Design review: a minibinder for a Labrys HicB family antitoxin

The target is a HicB family antitoxin from a type II toxin-antitoxin system of Labrys; the sequence may cover just one domain.

Target sequence: MTHYVALIAGQNGAYDVVFPDCPGCVAHGRTIDEAHRRASAELSRWLRDQDASHIIRPVARSQATLLANLDFADAVADGALMMSVGAGAMQDPAAHQPSMR

Starting binder, 81 residues: MEEIIKEAIEKVLKEKYEEAEAEIISVKREGEELEVVAHLILRLDGEEYDITSNVLLKANADLEGIEAQLRESYKKKGLLP

Structure prediction before any mutation:
Amino acid sequence: MTHYVALIAGQNGAYDVVFPDCPGCVAHGRTIDEAHRRASAELSRWLRDQDASHIIRPVARSQATLLANLDFADAVADGALMMSVGAGAMQDPAAHQPSMR
Amino acid sequence: MEEIIKEAIEKVLKEKYEEAEAEIISVKREGEELEVVAHLILRLDGEEYDITSNVLLKANADLEGIEAQLRESYKKKGLLP
């Protein structure tokens, strides 16, 4: 449900993922599919760490907003992909009761 | 012109994806090339990918040349095999 935009850079066999709005949330893959799956899992972990530390989650900028930034526009011009990545749907966080015990 | 590029993108990506929808965000002429930024919705095997990507196209390319350049660009980015 919660989506953040990732930048995916690299070429055949080596793709690196960063999240501009989630500093330190990174992933790697040998295919775009693997990089996407790992990025989704890492985003879920990163957001849970933010919540557990009582840090307000960053605002998720849209692809259009990031593209208007010169540094990210330059990354896309150099061949990076912007991809919206959802926090791990395979996790069941909605079923987790907010329990302080 | 944008319609031709949009249809070419969708056609080329459908070589791999079961569904491919493209929306042209911008077309900017830079000398003898066009920088085309497109928003892509791609679907394969129950997965959906929501992507923004660019391509550079020679401004004087015919349709076959446009498609060849798109294939090379998307292969390099990992969107096509």
């Amino acid at each position: 449900m919660t989506h953040y935009v990732a930048l995916i850079a690299g070429q055949n066999g080596a793709y690196d993922v960063v999240f501009p709005d989630c500093p330190g949330c990174v992933a790697h893959g040998r295919t775009i599919d693997e990089a996407h799956r790992r990025a989704s899992a890492e985003l879920s972990r990163w957001l849970r760490d933010q919540d557990a530390s009582h840090i307000i989650r960053p605002v998720a900028r849209s692809q259009a907003t990031l593209l208007a930034n010169l540094d990210f526009a330059d990354a896309v011009a150099d061949g990076a992909l912007m991809m919206s990545v959802g926090a791990g749907a395979m996790q069941d966080p909605a079923a987790h009761q907010p329990s302080m015990r | 012109m944008e319609e031709i590029i949009k249809e070419a993108i969708e056609k080329v990506l459908k070589e791999k994806y079961e569904e491919a929808e493209a929306e042209i965000i911008s077309v900017k002429r830079e000398g003898e090339e066009l920088e085309v930024v497109a928003h892509l919705i791609l679907r394969l095997d129950g997965e959906e990918y929501d992507i923004t990507s660019n391509v550079l196209l020679k401004a004087n390319a015919d349709l076959e040349g446009i498609e060849a350049q798109l294939r090379e660009s998307y292969k390099k980015k990992g969107l096509l095999p």

The site centres on the target strand L81 to S84, flanked by helical residues D33, H36, Q63, L67, V76 and A77. The binder's third strand pairs with it through backbone hydrogen bonds from D50 to target S84 and from T52 to target M82. All structures and effects on binding here are computed predictions, not measurements.

1. E35R/D50T makes the modelled interface deteriorate relative to the starting design. Binder T50 keeps the strand pairing and hydrogen bonds to target S84, but loses the side-chain bond that D50 makes to target Q63. Binder Y49 also loses its bond to target D33. Position 35 only grazes target A77 either way, so D50T is the likelier cause.

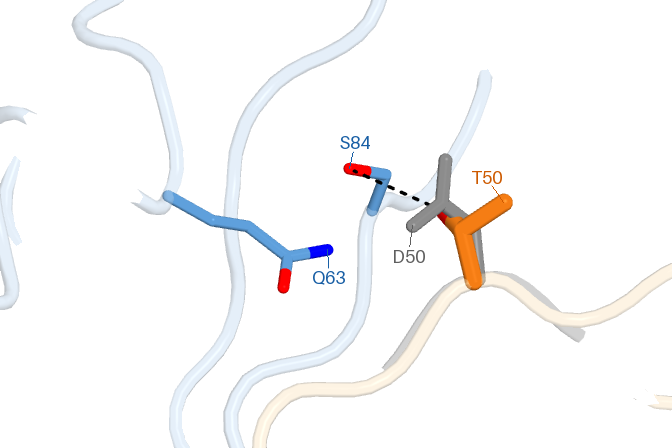
D50T beside target Q63 and S84, with the old side chain gray, the new one orange and target residues blue. Each close-up shows one of several predicted models, with close polar atoms joined by dashes; the text goes by what most predictions agree on, which may be fewer bonds.

2. With A38S/L44H, the modelled interface improves, and this candidate becomes the best design so far. Both positions lie on the binder's second strand, without steady target contact before or after. Binder T52 now packs against target L67 and M82, so the benefit may be indirect.

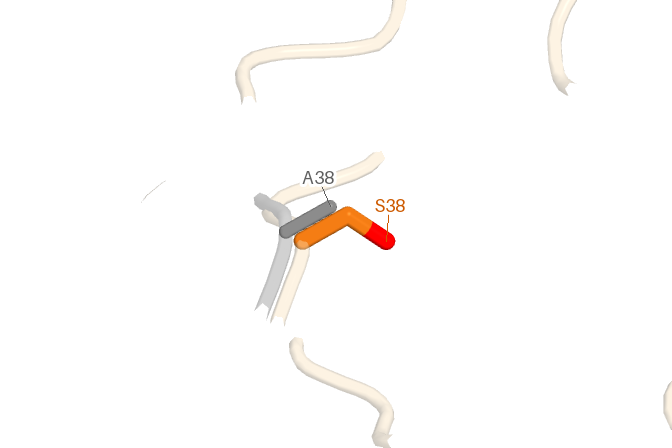
A38S, with no target residue close enough to draw.

3. I25V/D50P brings a sharp deterioration in the modelled interface. The shorter valine on the binder's first strand largely withdraws from target L67. P50 retains backbone contacts but cannot make the side-chain bond to target Q63, and Y49 again lets go of target D33. Proline also suits strands poorly, which may add to the cost.

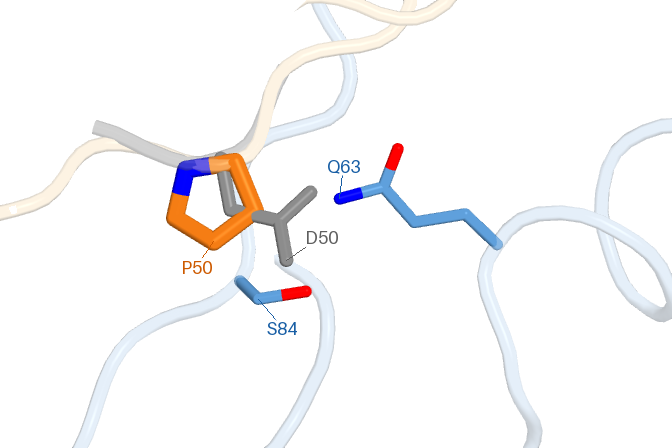
D50P with target Q63 and S84.

4. Under Y49R/G78A, the modelled interface deteriorates greatly. Binder Y49 both hydrogen bonds to target D33 and packs against H36 and M83; arginine forms a salt bridge with D33 but gives up that packing. Loop position 78 still only brushes target Y15 and I32. The charge pair apparently cannot replace the ring, though G78A may contribute.

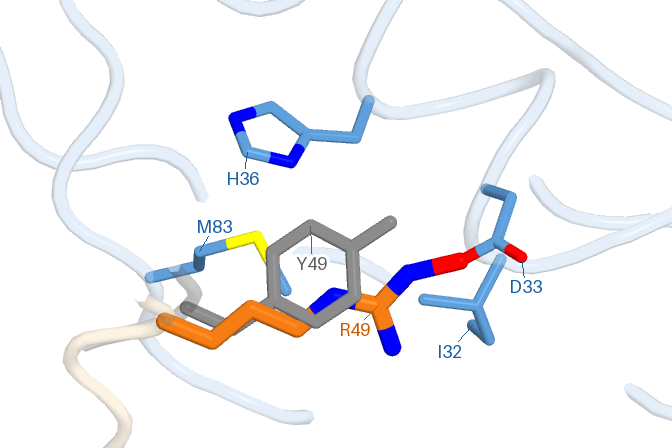
Y49R among target I32, D33, H36 and M83.

5. E35S/E47T improves the modelled interface and is carried forward into the best design so far. Binder position 35 has no steady target contact, while position 47 stays at the fringe of target H36 and loses a faint touch on M90. Removing two negative charges might help, but the contacts do not explain the gain.

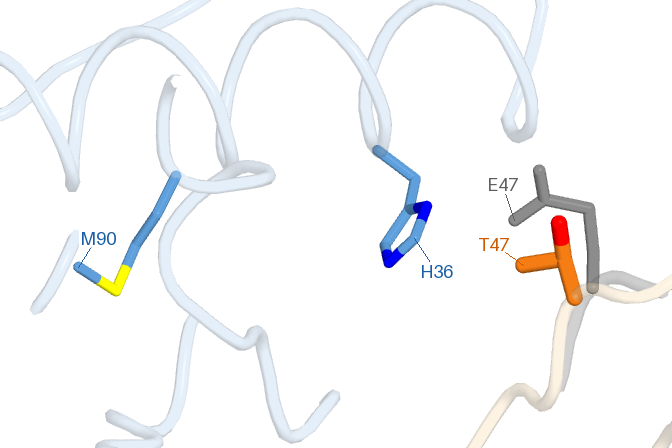
E47T near target H36 and M90.

6. K76R/K77I leaves the modelled interface essentially unchanged and is not kept. On the binder's second helix, R76 skims target G10, Q11 and Y15 as lysine does. I77 preserves the packing on target G79 and L81, suggesting that lysine serves here through its hydrocarbon stem.

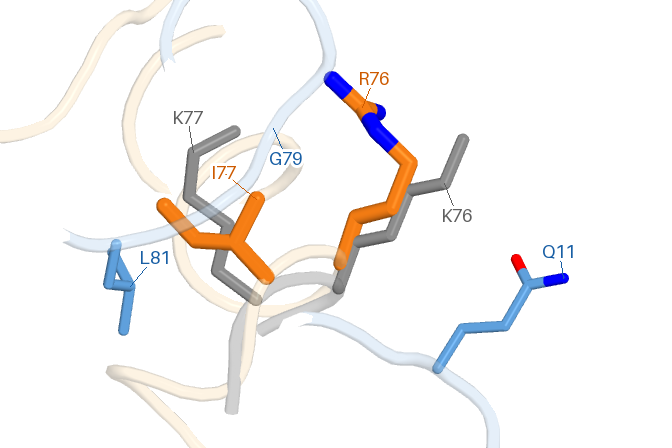
K77I and K76R with target Q11, G79 and L81.

7. The modelled interface deteriorates badly with I51K/K77R. Binder K51 still lies against target L81 and M83, but R77 loses L81 and the whole pose shifts. Binder Y49 leaves target D33 and M83, and binder E30 approaches the like-charged target D78. Placing a charge on the hydrophobic patch under I51 is a plausible cause.

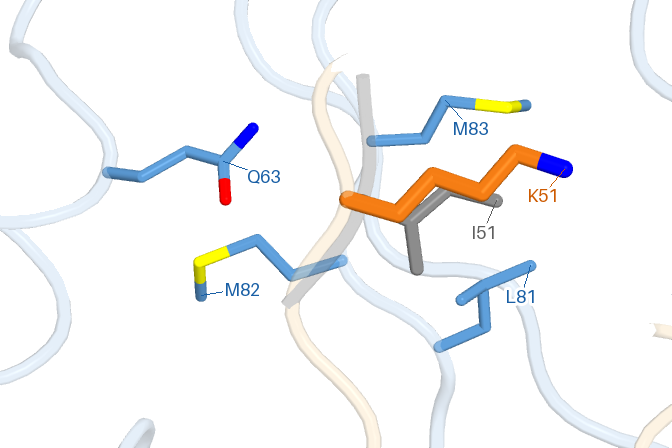
I51K with target Q63, L81, M82 and M83.

8. I51W/N54I also causes a large deterioration of the modelled interface. No reliable binding pose emerges, so the new contacts cannot be read. Previously, binder I51 rests on target L81 and M83, and N54 on V76 and A77. Tryptophan may be too bulky for its space, but neither mutation is tested alone.

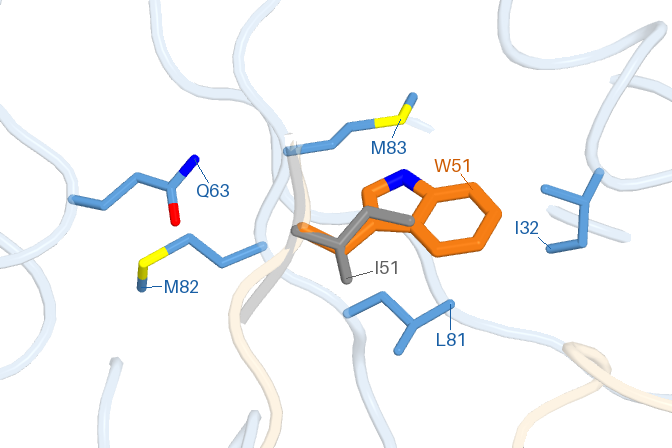
I51W with target I32, Q63, L81, M82 and M83.

9. For T52Q/L79M, the modelled interface deteriorates. Binder Q52 keeps the strand pairing and a hydrogen bond to target Q63, but loses a backbone bond to Q63 and the packing on M82. Loop residue M79 covers target L81 as leucine does. A long polar side chain seems a poor match at 52, beside the hydrophobic target L67 and M82.

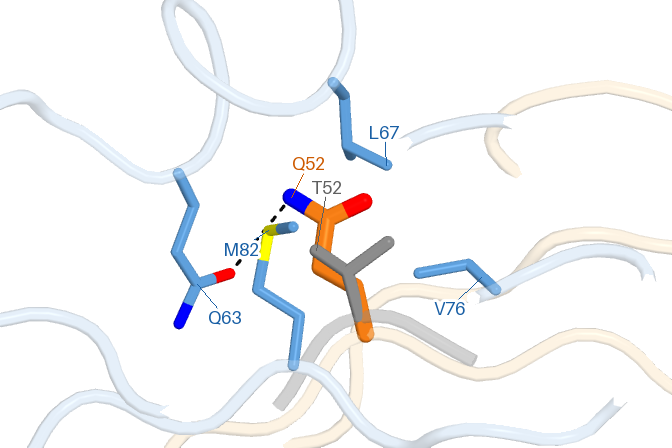
T52Q with target Q63, L67, V76 and M82.

10. D50N/N54A makes no real difference to the modelled interface and is not adopted. Binder N50 reproduces every contact of aspartate with target Q63 and S84, suggesting that shape and hydrogen bonding matter more than charge. A54 keeps target V76 and gives up A77 at no evident cost.

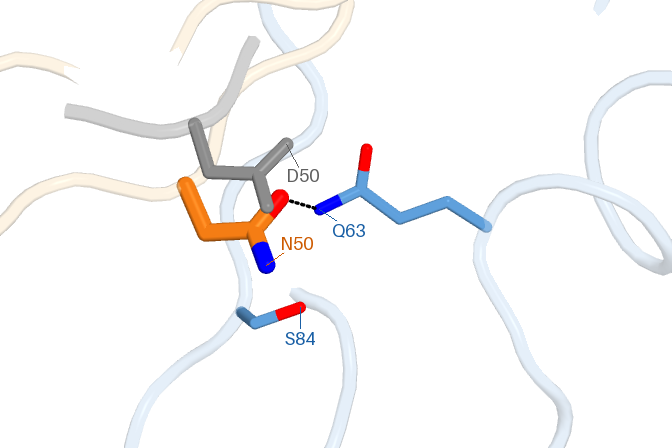
D50N with target Q63 and S84.

11. With N54A/K76H, the modelled interface holds level, so the best design so far stays. Binder A54 again packs only on target V76. H76 turns a glancing contact into packing and a hydrogen bond with target Q11, and binder I25 packs on target L67, yet these additions bring no net gain.

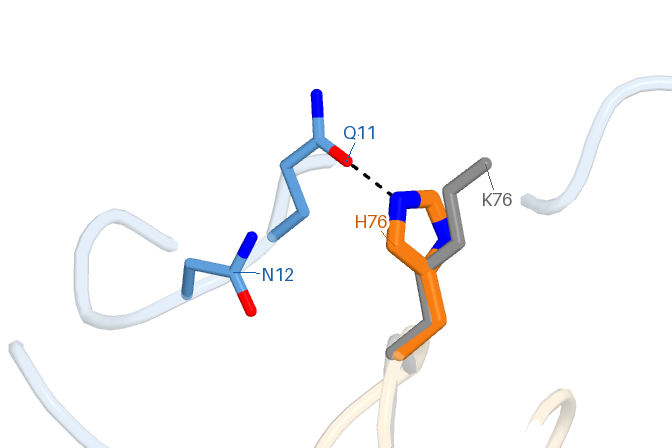
K76H near target Q11 and N12.

12. D50I/T52M leads the modelled interface to deteriorate. Binder I50 loses the side-chain bond to target Q63 and the packing on S84. M52 packs against target Q63, L67 and M82 but gives up both of threonine's bonds to Q63. The loss at 50 echoes earlier candidates, leaving methionine's own effect unclear.

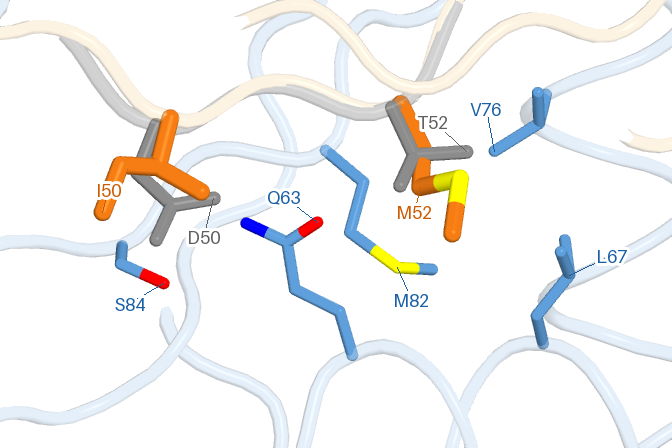
T52M and D50I with target Q63, L67, V76, M82 and S84.

13. H39F/L79M leaves the modelled interface about where it is and is not kept. Binder position 39 remains marginal to target Q63, and M79 still packs on target L81. New backbone bonds from binder K76 and G78 to target Y15, and from K76 to N12, may offset losses that include D50's side-chain bond to Q63. This result points to T52Q as the liability in candidate 9.

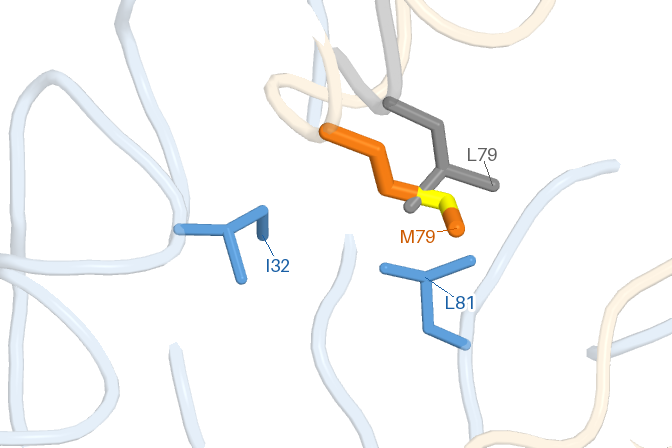
L79M with target I32 and L81.

14. The modelled interface deteriorates with S53P/K76E. Binder P53 gains packing on target L81, but neighbouring I51 loses it, and T52 loses its packing on target M82 and its backbone bond to Q63. E76 retreats from target G10 and Q11. Proline probably distorts the pairing strand, although the charge reversal may also count.

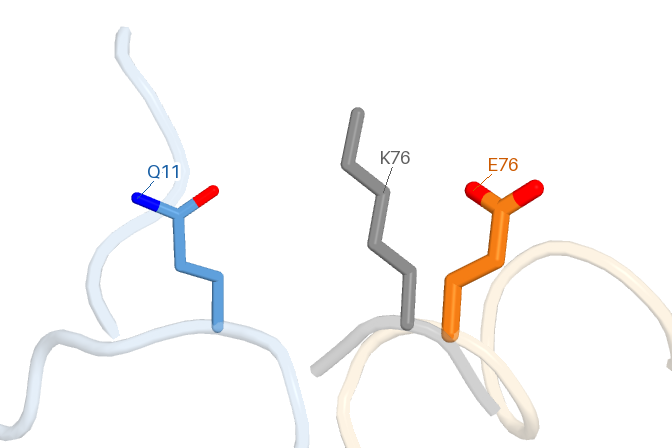
K76E near target Q11.

15. D50L/K77T makes the modelled interface deteriorate. Binder T77 preserves the packing on target G79 and L81. L50 is close to aspartate in shape and still packs on target S84, but has no polar group to offer Q63, which is the likelier problem.

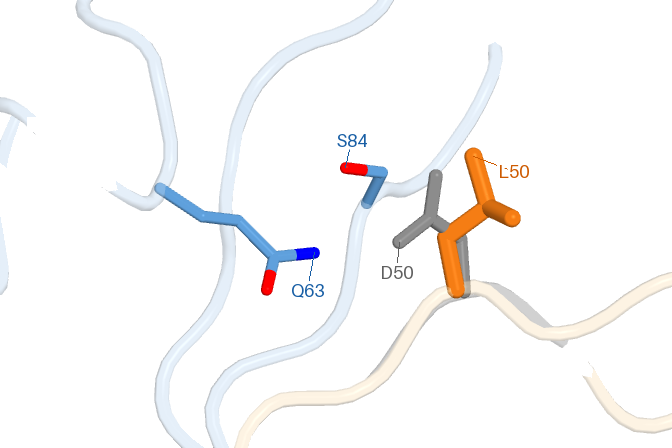
D50L with target Q63 and S84.

16. With T52I/I66M, the modelled interface improves, giving a new best design so far. Binder I52 trades its hydrogen bonds to target Q63 for packing against it, while keeping L67, M82 and the strand pairing. Isoleucine is branched like threonine, favors strands and suits these hydrophobic neighbours. M66, on the second helix, has no steady target contact, so T52I is the probable but unproven source of the gain.

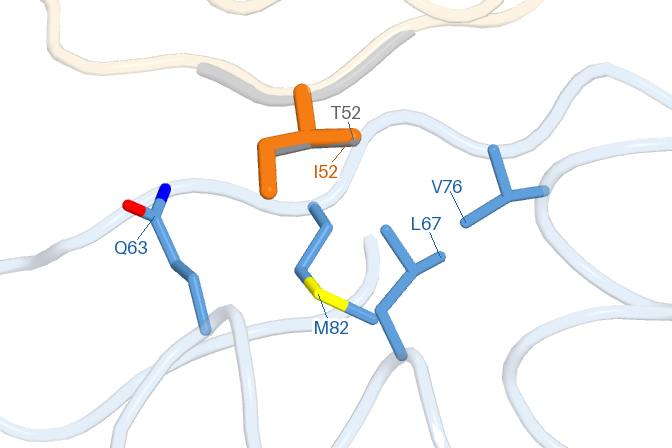
T52I with target Q63, L67, V76 and M82.

17. K16R/D50Q makes the modelled interface deteriorate steeply. On the binder's first helix, R16 keeps lysine's salt bridge with target D33. Q50 loses both the side-chain bond to target Q63 and the packing on S84. Since asparagine is tolerated here, glutamine's extra carbon probably misplaces the amide.

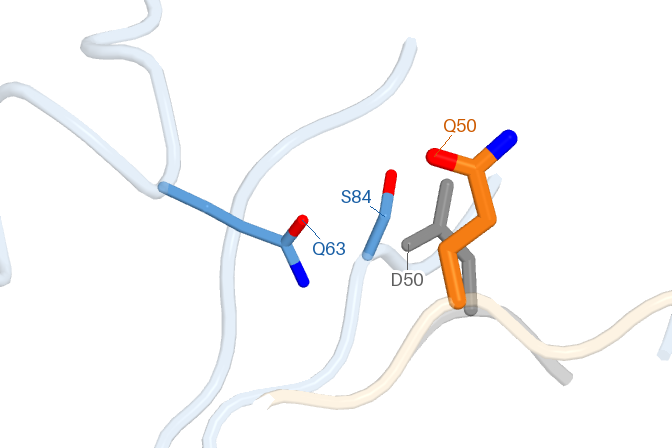
D50Q with target Q63 and S84.

The best design overall is candidate 16, carrying E35S/A38S/L44H/E47T/T52I/I66M. Its modelled interface is confidently predicted and far better than the starting one.

Final binder: MEEIIKEAIEKVLKEKYEEAEAEIISVKREGEELSVVSHLILRHDGTEYDIISNVLLKANADLEGMEAQLRESYKKKGLLP

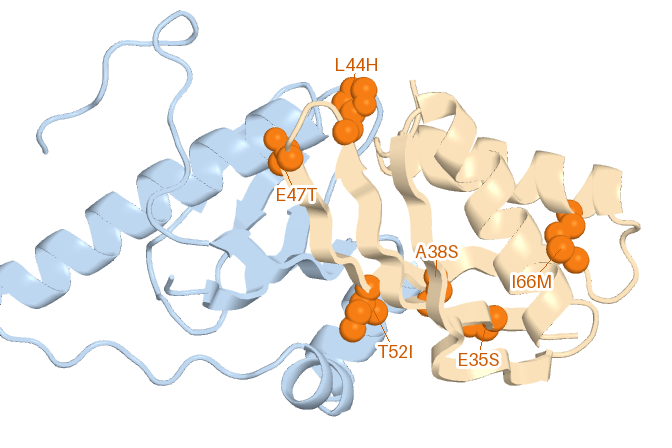
The final complex, with the target pale blue, the binder pale orange and side chains that differ from the start as orange spheres.

The predictions favor a binder strand paired with target M82 and S84, with positions 49 to 52 carrying the interface. They favor tyrosine at 49, bonding to target D33 and covering H36 and M83. Position 50 prefers aspartate or asparagine, short polar side chains that reach target Q63; every candidate with another residue there fares worse. Isoleucine suits 51, against target L81 and M83, and 52, against Q63, L67 and M82.

Around this core, the best design keeps a salt bridge from K16 to target D33 and nonpolar contact from 77 and 79 to target L81. Binder position 54 tolerates alanine, and 76 arginine or histidine. The predictions argue against proline in the pairing strand, arginine at 49, charge or great bulk at 51 and glutamine at 52. Because mutations come in pairs throughout, these preferences are inferences, best supported at position 50.